# Side-chain swaps in a minibinder for an AsnC/Lrp ligand-binding domain

The target is the ligand-binding domain of an AsnC/Lrp-type transcription regulator from Chloroflexota. Its site combines an exposed β-strand with a neighbouring helical surface.

Target sequence: MKAYVLVVANPGATKAVYAALSEVKGVTACHEVMGPYDIVAEIDVEDLADVPPILSDHIRTIPGVESTTSLVTFPE

Starting binder, 87 residues: SPESAAFGKAPRIVPDNGKIVAAFHMSKEGNMTREQAIENVRETYRAVGASEEEIERLVKYLAENAPENMTDDEAFELIIEFVKLEQ

Here is the predicted structure of the unmutated complex.
């Protein structure tokens, strides 16, 4: 299964947050985007329960992350 | 709709064949009340097209199981538990 994490970074922090997200274990893709979010990170997991600790320990701890919106998906 | 526009501003990143089973917004504050978690769920789930019936089941779960105050992480863990119980 896959989670999409829509990240808003503090002003001027996008490049540093992008670099840090790209190194998080479980993150398989990062995209800098235009619009209300700055970065989209894709996370592949085997279990739903793996998503919250990745967010709490490895994403939300990155300096310059202002907010996250997580969308957890199942394959159809 | 305006709710869809809030999520629809991002690129099309949700997989073509994926079904969204959980959606949750977390701010820098890191904490929320039970009422704030319920409002969060209403906003985020409506934006992704969940039915009012689905939303009310999760709202009821939070009303019965969430502490008065919690971290954003604890709130998300409760949502994940609800999704697992529904399966």
């Amino acid at each position: 299964m896959k989670a999409y994490v829509l990240v808003v970074a503090n002003p001027g922090a996008t490049k540093a947050v992008y670099a840090a997200l790209s190194e998080v274990k479980g993150v398989t893709a990062c995209h800098e985007v235009m619009g209300p979010y700055d970065i989209v990170a894709e996370i592949d997991v085997e279990d739903l329960a793996d998503v919250p600790p990745i967010l709490s320990d490895h994403i939300r701890t990155i300096p310059g992350v202002e907010s996250t919106t997580s969308l957890v998906t199942f394959p159809e | 709709s305006p709710e869809s526009a809030a999520f629809g501003k991002a690129p099309r990143i949700v997989p073509d064949n994926g079904k969204i089973v959980a959606a949750f917004h977390m701010s820098k504050e890191g904490n929320m009340t039970r009422e704030q978690a319920i409002e969060n769920v209403r906003e985020t789930y409506r934006a992704v097209g969940a039915s009012e019936e689905e939303i009310e089941r999760l709202v009821k779960y939070l009303a019965e199981n969430a502490p008065e105050n919690m971290t954003d992480d604890e709130a998300f863990e409760l949502i994940i538990e609800f999704v697992k119980l529904e399966q």

Binder residues 19–28 pair with target residues 66–74 through backbone hydrogen bonds, while the binder's third helix covers target L48, P52 and S56. Every structure and binding outcome here is predicted, not measured.

Each mutant is compared with the parent sequence, the best design so far. Residues belong to the binder unless marked as the target's.

## S27R

S27R scores above the starting design and becomes the parent sequence. Both residues hydrogen-bond to target R60 through their backbone, so the benefit may be indirect. Neighbouring K28 gains a hydrogen bond to the backbone of target I62 and a contact with target V65, although D72 loses its salt bridge to target R60.

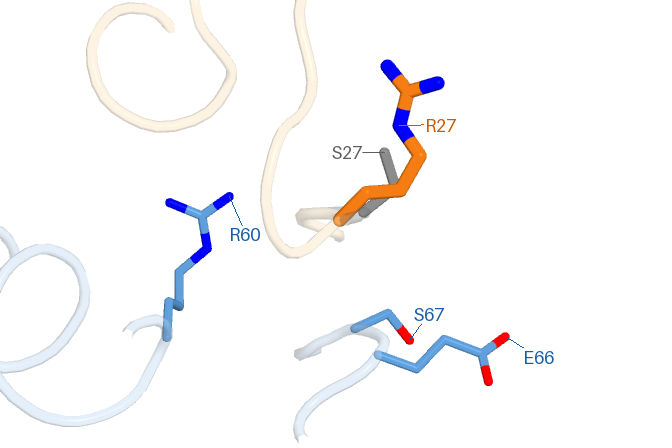
S27R near target R60, E66 and S67, with the old side chain gray, the new one orange and target residues blue. In every panel, a dashed line is a polar contact in that particular model; the text goes by what most predictions agree on, which may be fewer bonds.

## A22M

With A22M, predicted affinity is much lower. Methionine keeps alanine's backbone pairing and side-chain contact with target V72, but D73 and K84 lose contact with target S56 and L48. The longer side chain may crowd the space between strand and helix.

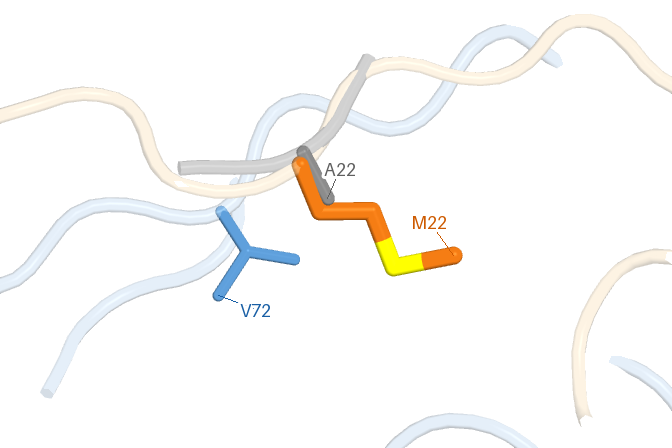
A22M beside target V72.

## V48A and I80V

The V48A and I80V mutant underperforms in silico. Position 48 only grazes target L71 either way, and V80 still reaches target L48 and P52, but D73 and F76 lose contact with target S56 and S70. Both swaps remove hydrophobic bulk, which may loosen the packing; their effects cannot be separated.

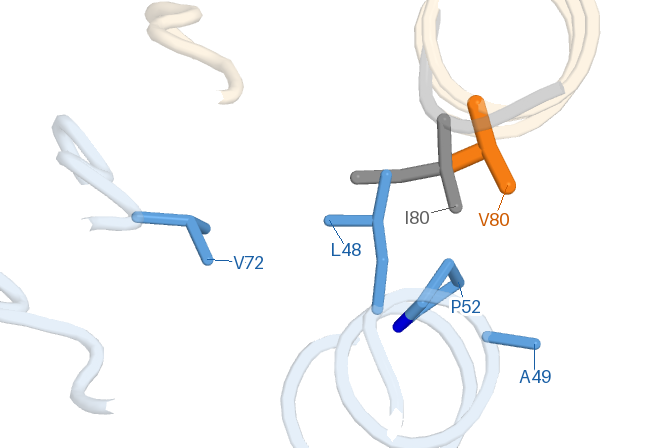
I80V among target L48, A49, P52 and V72.

## A23D

A23D scores far below the parent sequence. Alanine lies lightly against target S70 and L71, whereas the mutant cannot be placed reliably on the target. A plausible cause is the cost of burying a charge in the paired strand.

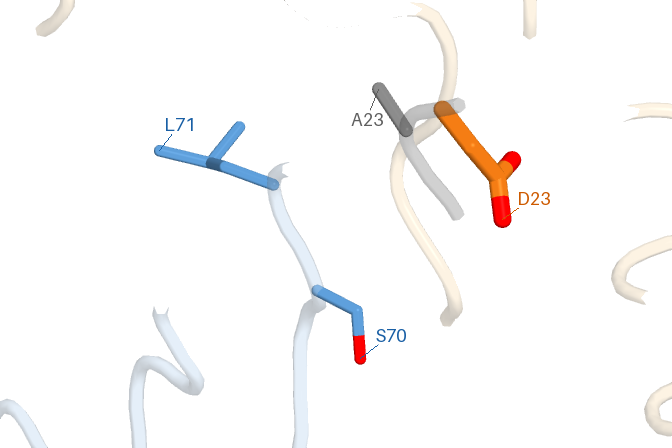
A23D near target S70 and L71.

## F24Y and H25K

Together, F24Y and H25K give much lower predicted affinity. Y24 preserves the backbone pairing with target S70. Flexible K25, however, replaces histidine's hydrogen bonds to target T69 and the backbone of target T68 with glancing contact. That loss is a likely factor, though the added hydroxyl at 24 may also matter.

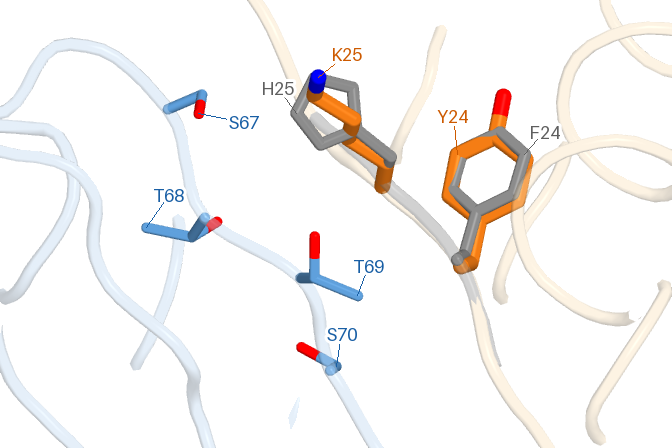
F24Y and H25K along target S67, T68, T69 and S70.

## M26Y and I80M

Combining M26Y with I80M underperforms badly in silico. Y26 still meets target R60 and pairs with target T68, but R27 and K28 lose backbone hydrogen bonds to target R60 and E66. M80 keeps target L48 and gives up target P52. The rigid ring may displace the strand's end, but either swap could be responsible.

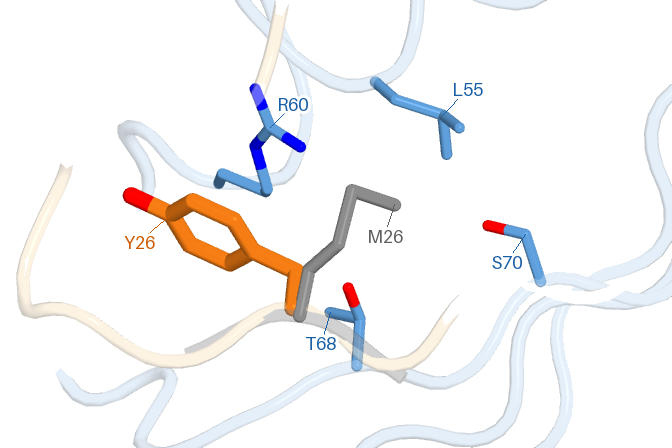
M26Y among target L55, R60, T68 and S70.

## H25R and N69D

The mutant carrying H25R and N69D scores below the parent sequence. Like lysine, arginine fails to reproduce histidine's hydrogen bonds to target T68 and T69. Position 69 has no lasting target contact in either form, so H25R is the likelier cause, though it is not isolated.

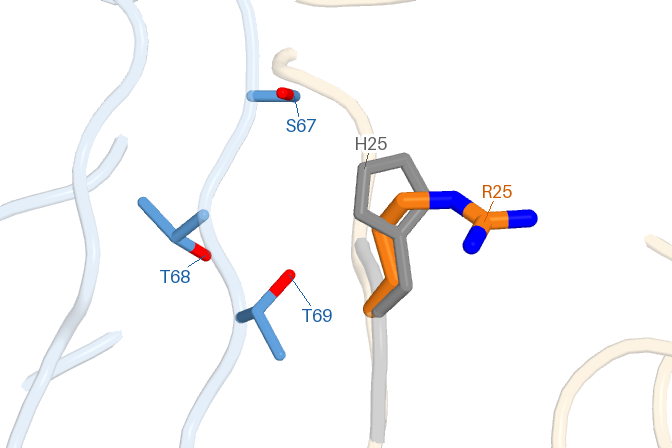
H25R opposite target S67, T68 and T69.

## D73H

D73H leaves predicted affinity about the same, and the parent sequence stays. Histidine gives up the salt bridge to target R60, but hydrogen-bonds to target S56 and rests against target P52 and P53. D72 now bridges to target R60, which may help balance the exchange.

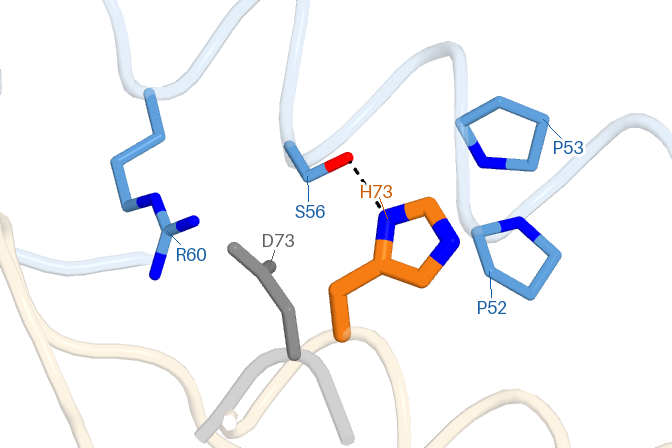
D73H with target P52, P53, S56 and R60.

## T44N

T44N outperforms the parent sequence in silico and is carried forward. Threonine has no persistent target contact, and asparagine only brushes target T69. So faint a contact does not readily explain the gain.

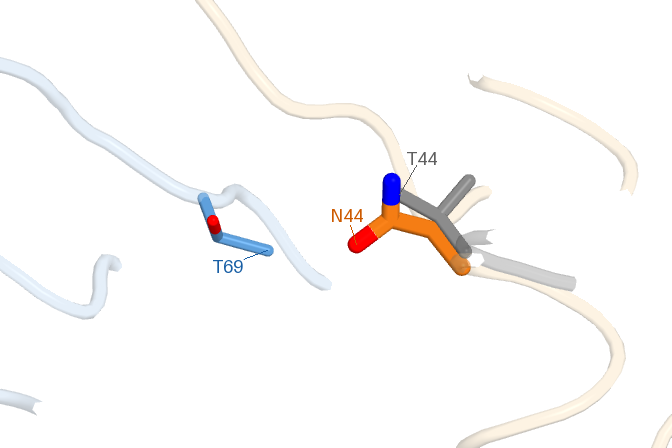
T44N near target T69.

## I13K

I13K scores level with the parent sequence and is not kept. Isoleucine lies against target Y4 and L6, while lysine finds no stable partner. This hydrophobic loop contact appears dispensable.

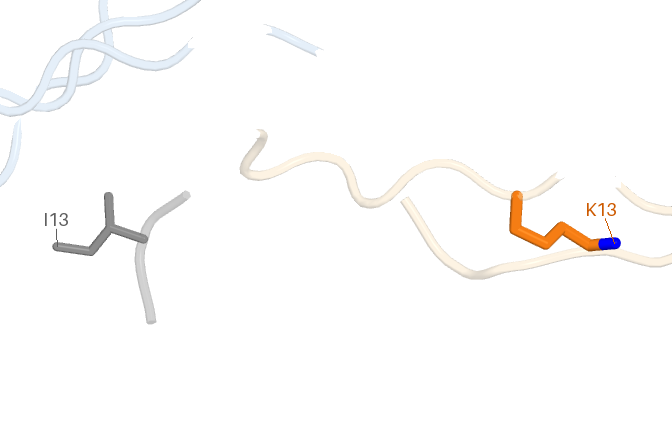
I13K, with the old binder laid onto the new pose and no target residue close enough to draw.

## A6L and R27W

Predicted affinity is far lower with A6L and R27W, and no dependable binding arrangement emerges. In the parent sequence, A6 makes no regular target contact and R27 bonds to target R60 through its backbone. A bulky indole might disturb the strand's end, or leucine might alter the N-terminal loop.

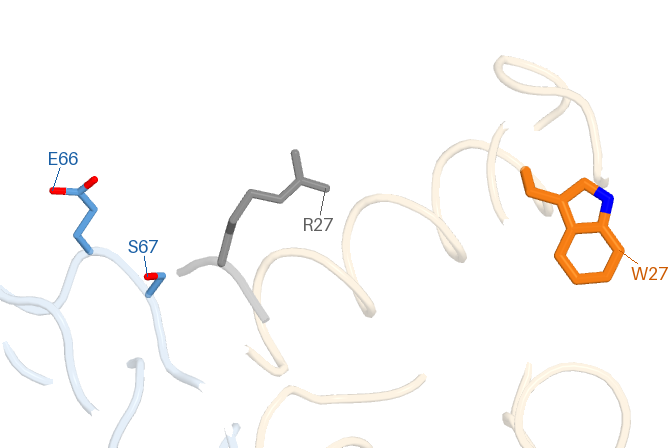
R27W laid onto the earlier design's pose, near target E66 and S67.

## M26L

M26L scores well below the parent sequence. Leucine retains the contact with target R60 and the pairing with target T68, so the contacts do not explain the drop. Considered alongside the tyrosine mutant, it suggests that this position suits a slender, flexible, unbranched side chain.

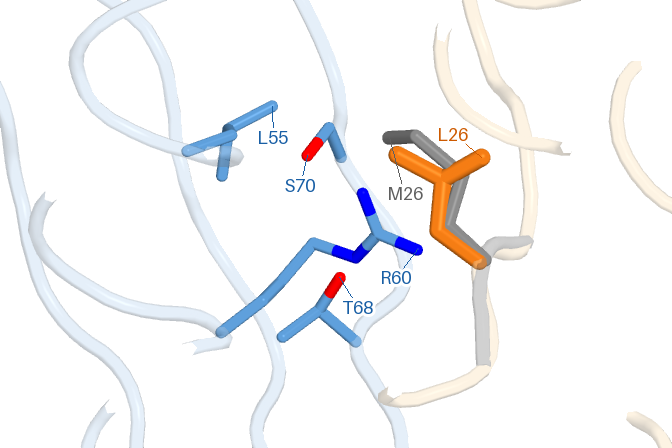
M26L among target L55, R60, T68 and S70.

## I13K and V83A

Pairing I13K with V83A gives higher predicted affinity, and both enter the parent sequence. K13 again gives up target Y4 and L6, while A83 only skims target L48, which valine touched more fully. Since I13K alone is neutral on the same parent sequence, the gain points to V83A or the combination. Less bulk may let the helix settle better.

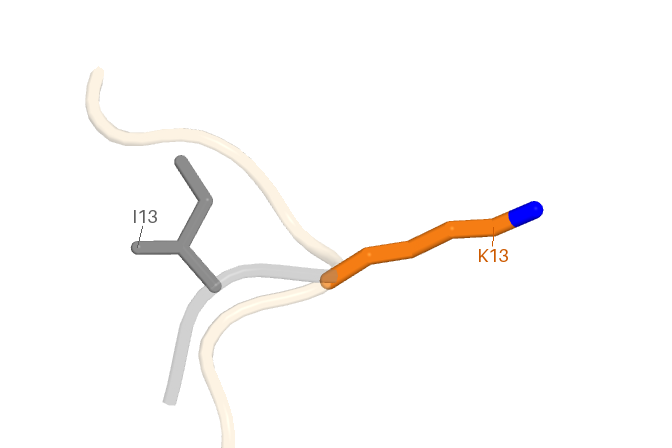
I13K in the double mutant, with the old binder laid onto the new pose and no target residue near enough to show.

## A23P and A83Q

The A23P and A83Q mutant underperforms severely in silico. Both positions stay in marginal contact, 23 with target S70 and L71 and 83 with target L48, but A22 loses its pairing and packing with target V72. Proline lacks an amide hydrogen and distorts strands, making it the likelier cause, although glutamine may contribute.

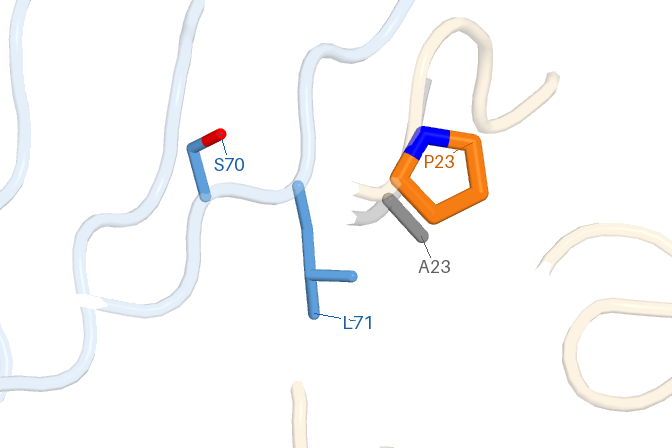
A23P beside target S70 and L71.

## E29D and E77P

E29D with E77P scores above the parent sequence, and both are adopted. D29 remains at the fringe of target R60, and P77 meets target P52 as glutamate did. V21 and M26 gain contacts with target L48 and L55, while K28 trades several contacts for one against target E66. Nonpolar proline may suit target P52 better than a carboxylate does, but neither swap can be credited alone.

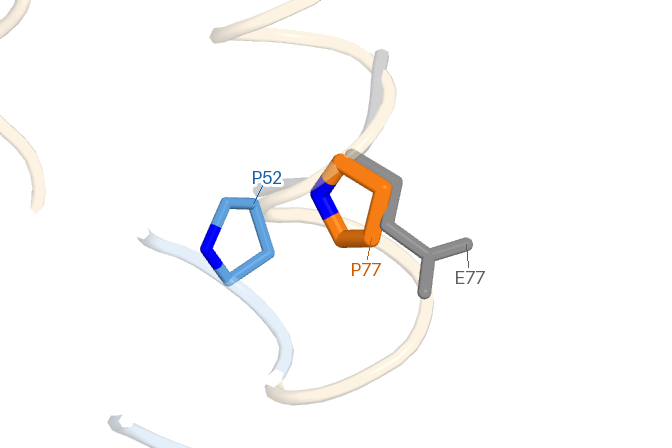
E77P against target P52.

## I20F

For I20F, predicted affinity is lower. Isoleucine hardly reaches target V72 and T73, whereas phenylalanine lies against target L71 and T73. Meanwhile M26 loses target L55 and F76 picks it up, so the ring may gain its contacts by shifting the fit elsewhere.

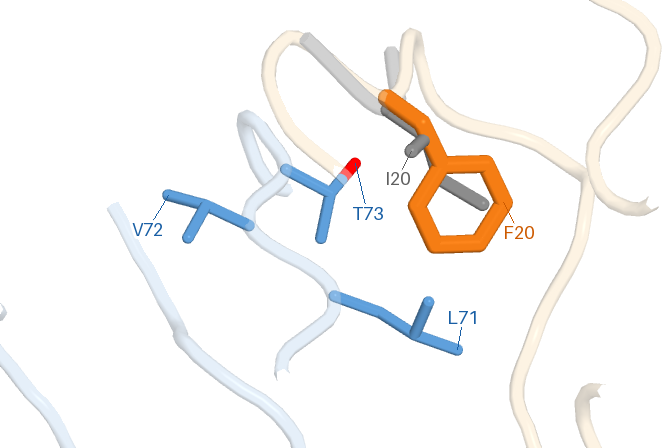
I20F beside target L71, V72 and T73.

## A22I

A22I underperforms the parent sequence in silico. Isoleucine keeps both the pairing and the packing with target V72, but adjacent V21 loses its side-chain contacts with target L48 and V72. As with methionine, extra bulk here seems to cost contacts nearby.

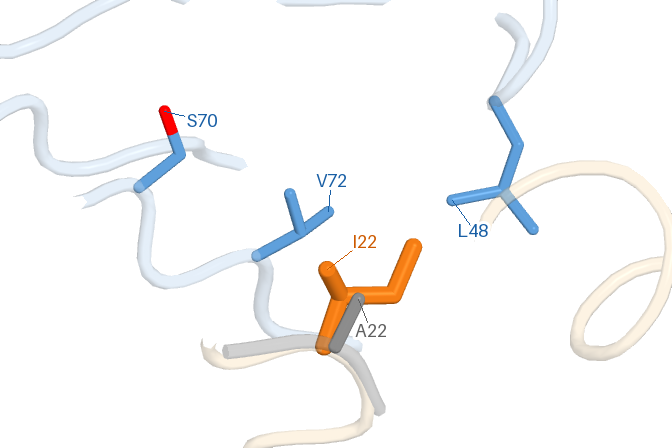
A22I among target L48, S70 and V72.

## What the target wants from a binder

The best design carries I13K, S27R, E29D, T44N, E77P and V83A. It scores far above the starting design, with a confidently predicted interface.

Best sequence: SPESAAFGKAPRKVPDNGKIVAAFHMRKDGNMTREQAIENVRENYRAVGASEEEIERLVKYLAENAPENMTDDEAFPLIIEFAKLEQ

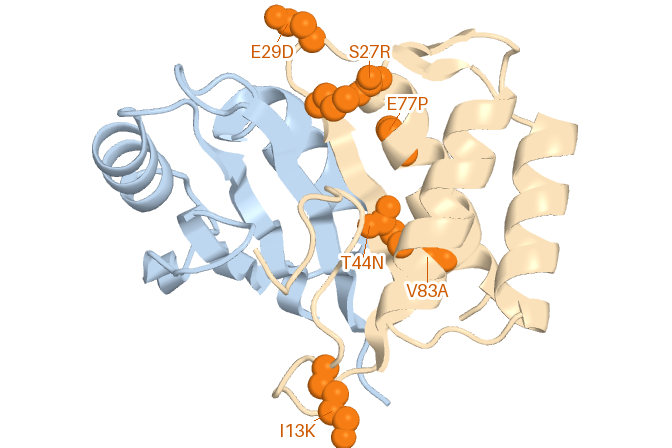
The whole final complex, with the target pale blue, the binder pale orange and side chains that differ from the start as orange spheres.

The predictions favor an unbroken paired strand, with K19, V21, A22, F24, M26 and K28 bonding through their backbones to target F74, V72, S70, T68 and E66. Along it, they prefer small alanines at 22 and 23, histidine at 25 for hydrogen bonds to target T68 and T69, and flexible methionine at 26 against target L55 and R60. Arginine is favored over serine at 27.

On the helix, nonpolar F76, P77 and I80 cover the patch formed by target L48, V51 and P52, with alanine apparently enough at 83. D73 and K84 flank them with salt bridges to target R60 and D47, though histidine serves about as well at 73. Position 13 need not be hydrophobic.

The predictions disfavor added bulk at 20 and 22, and leucine at 26. Aspartate at 23 is also to be avoided. On the weaker evidence of paired swaps, so are proline at 23, long basic side chains at 25, and large aromatics at 26 and 27.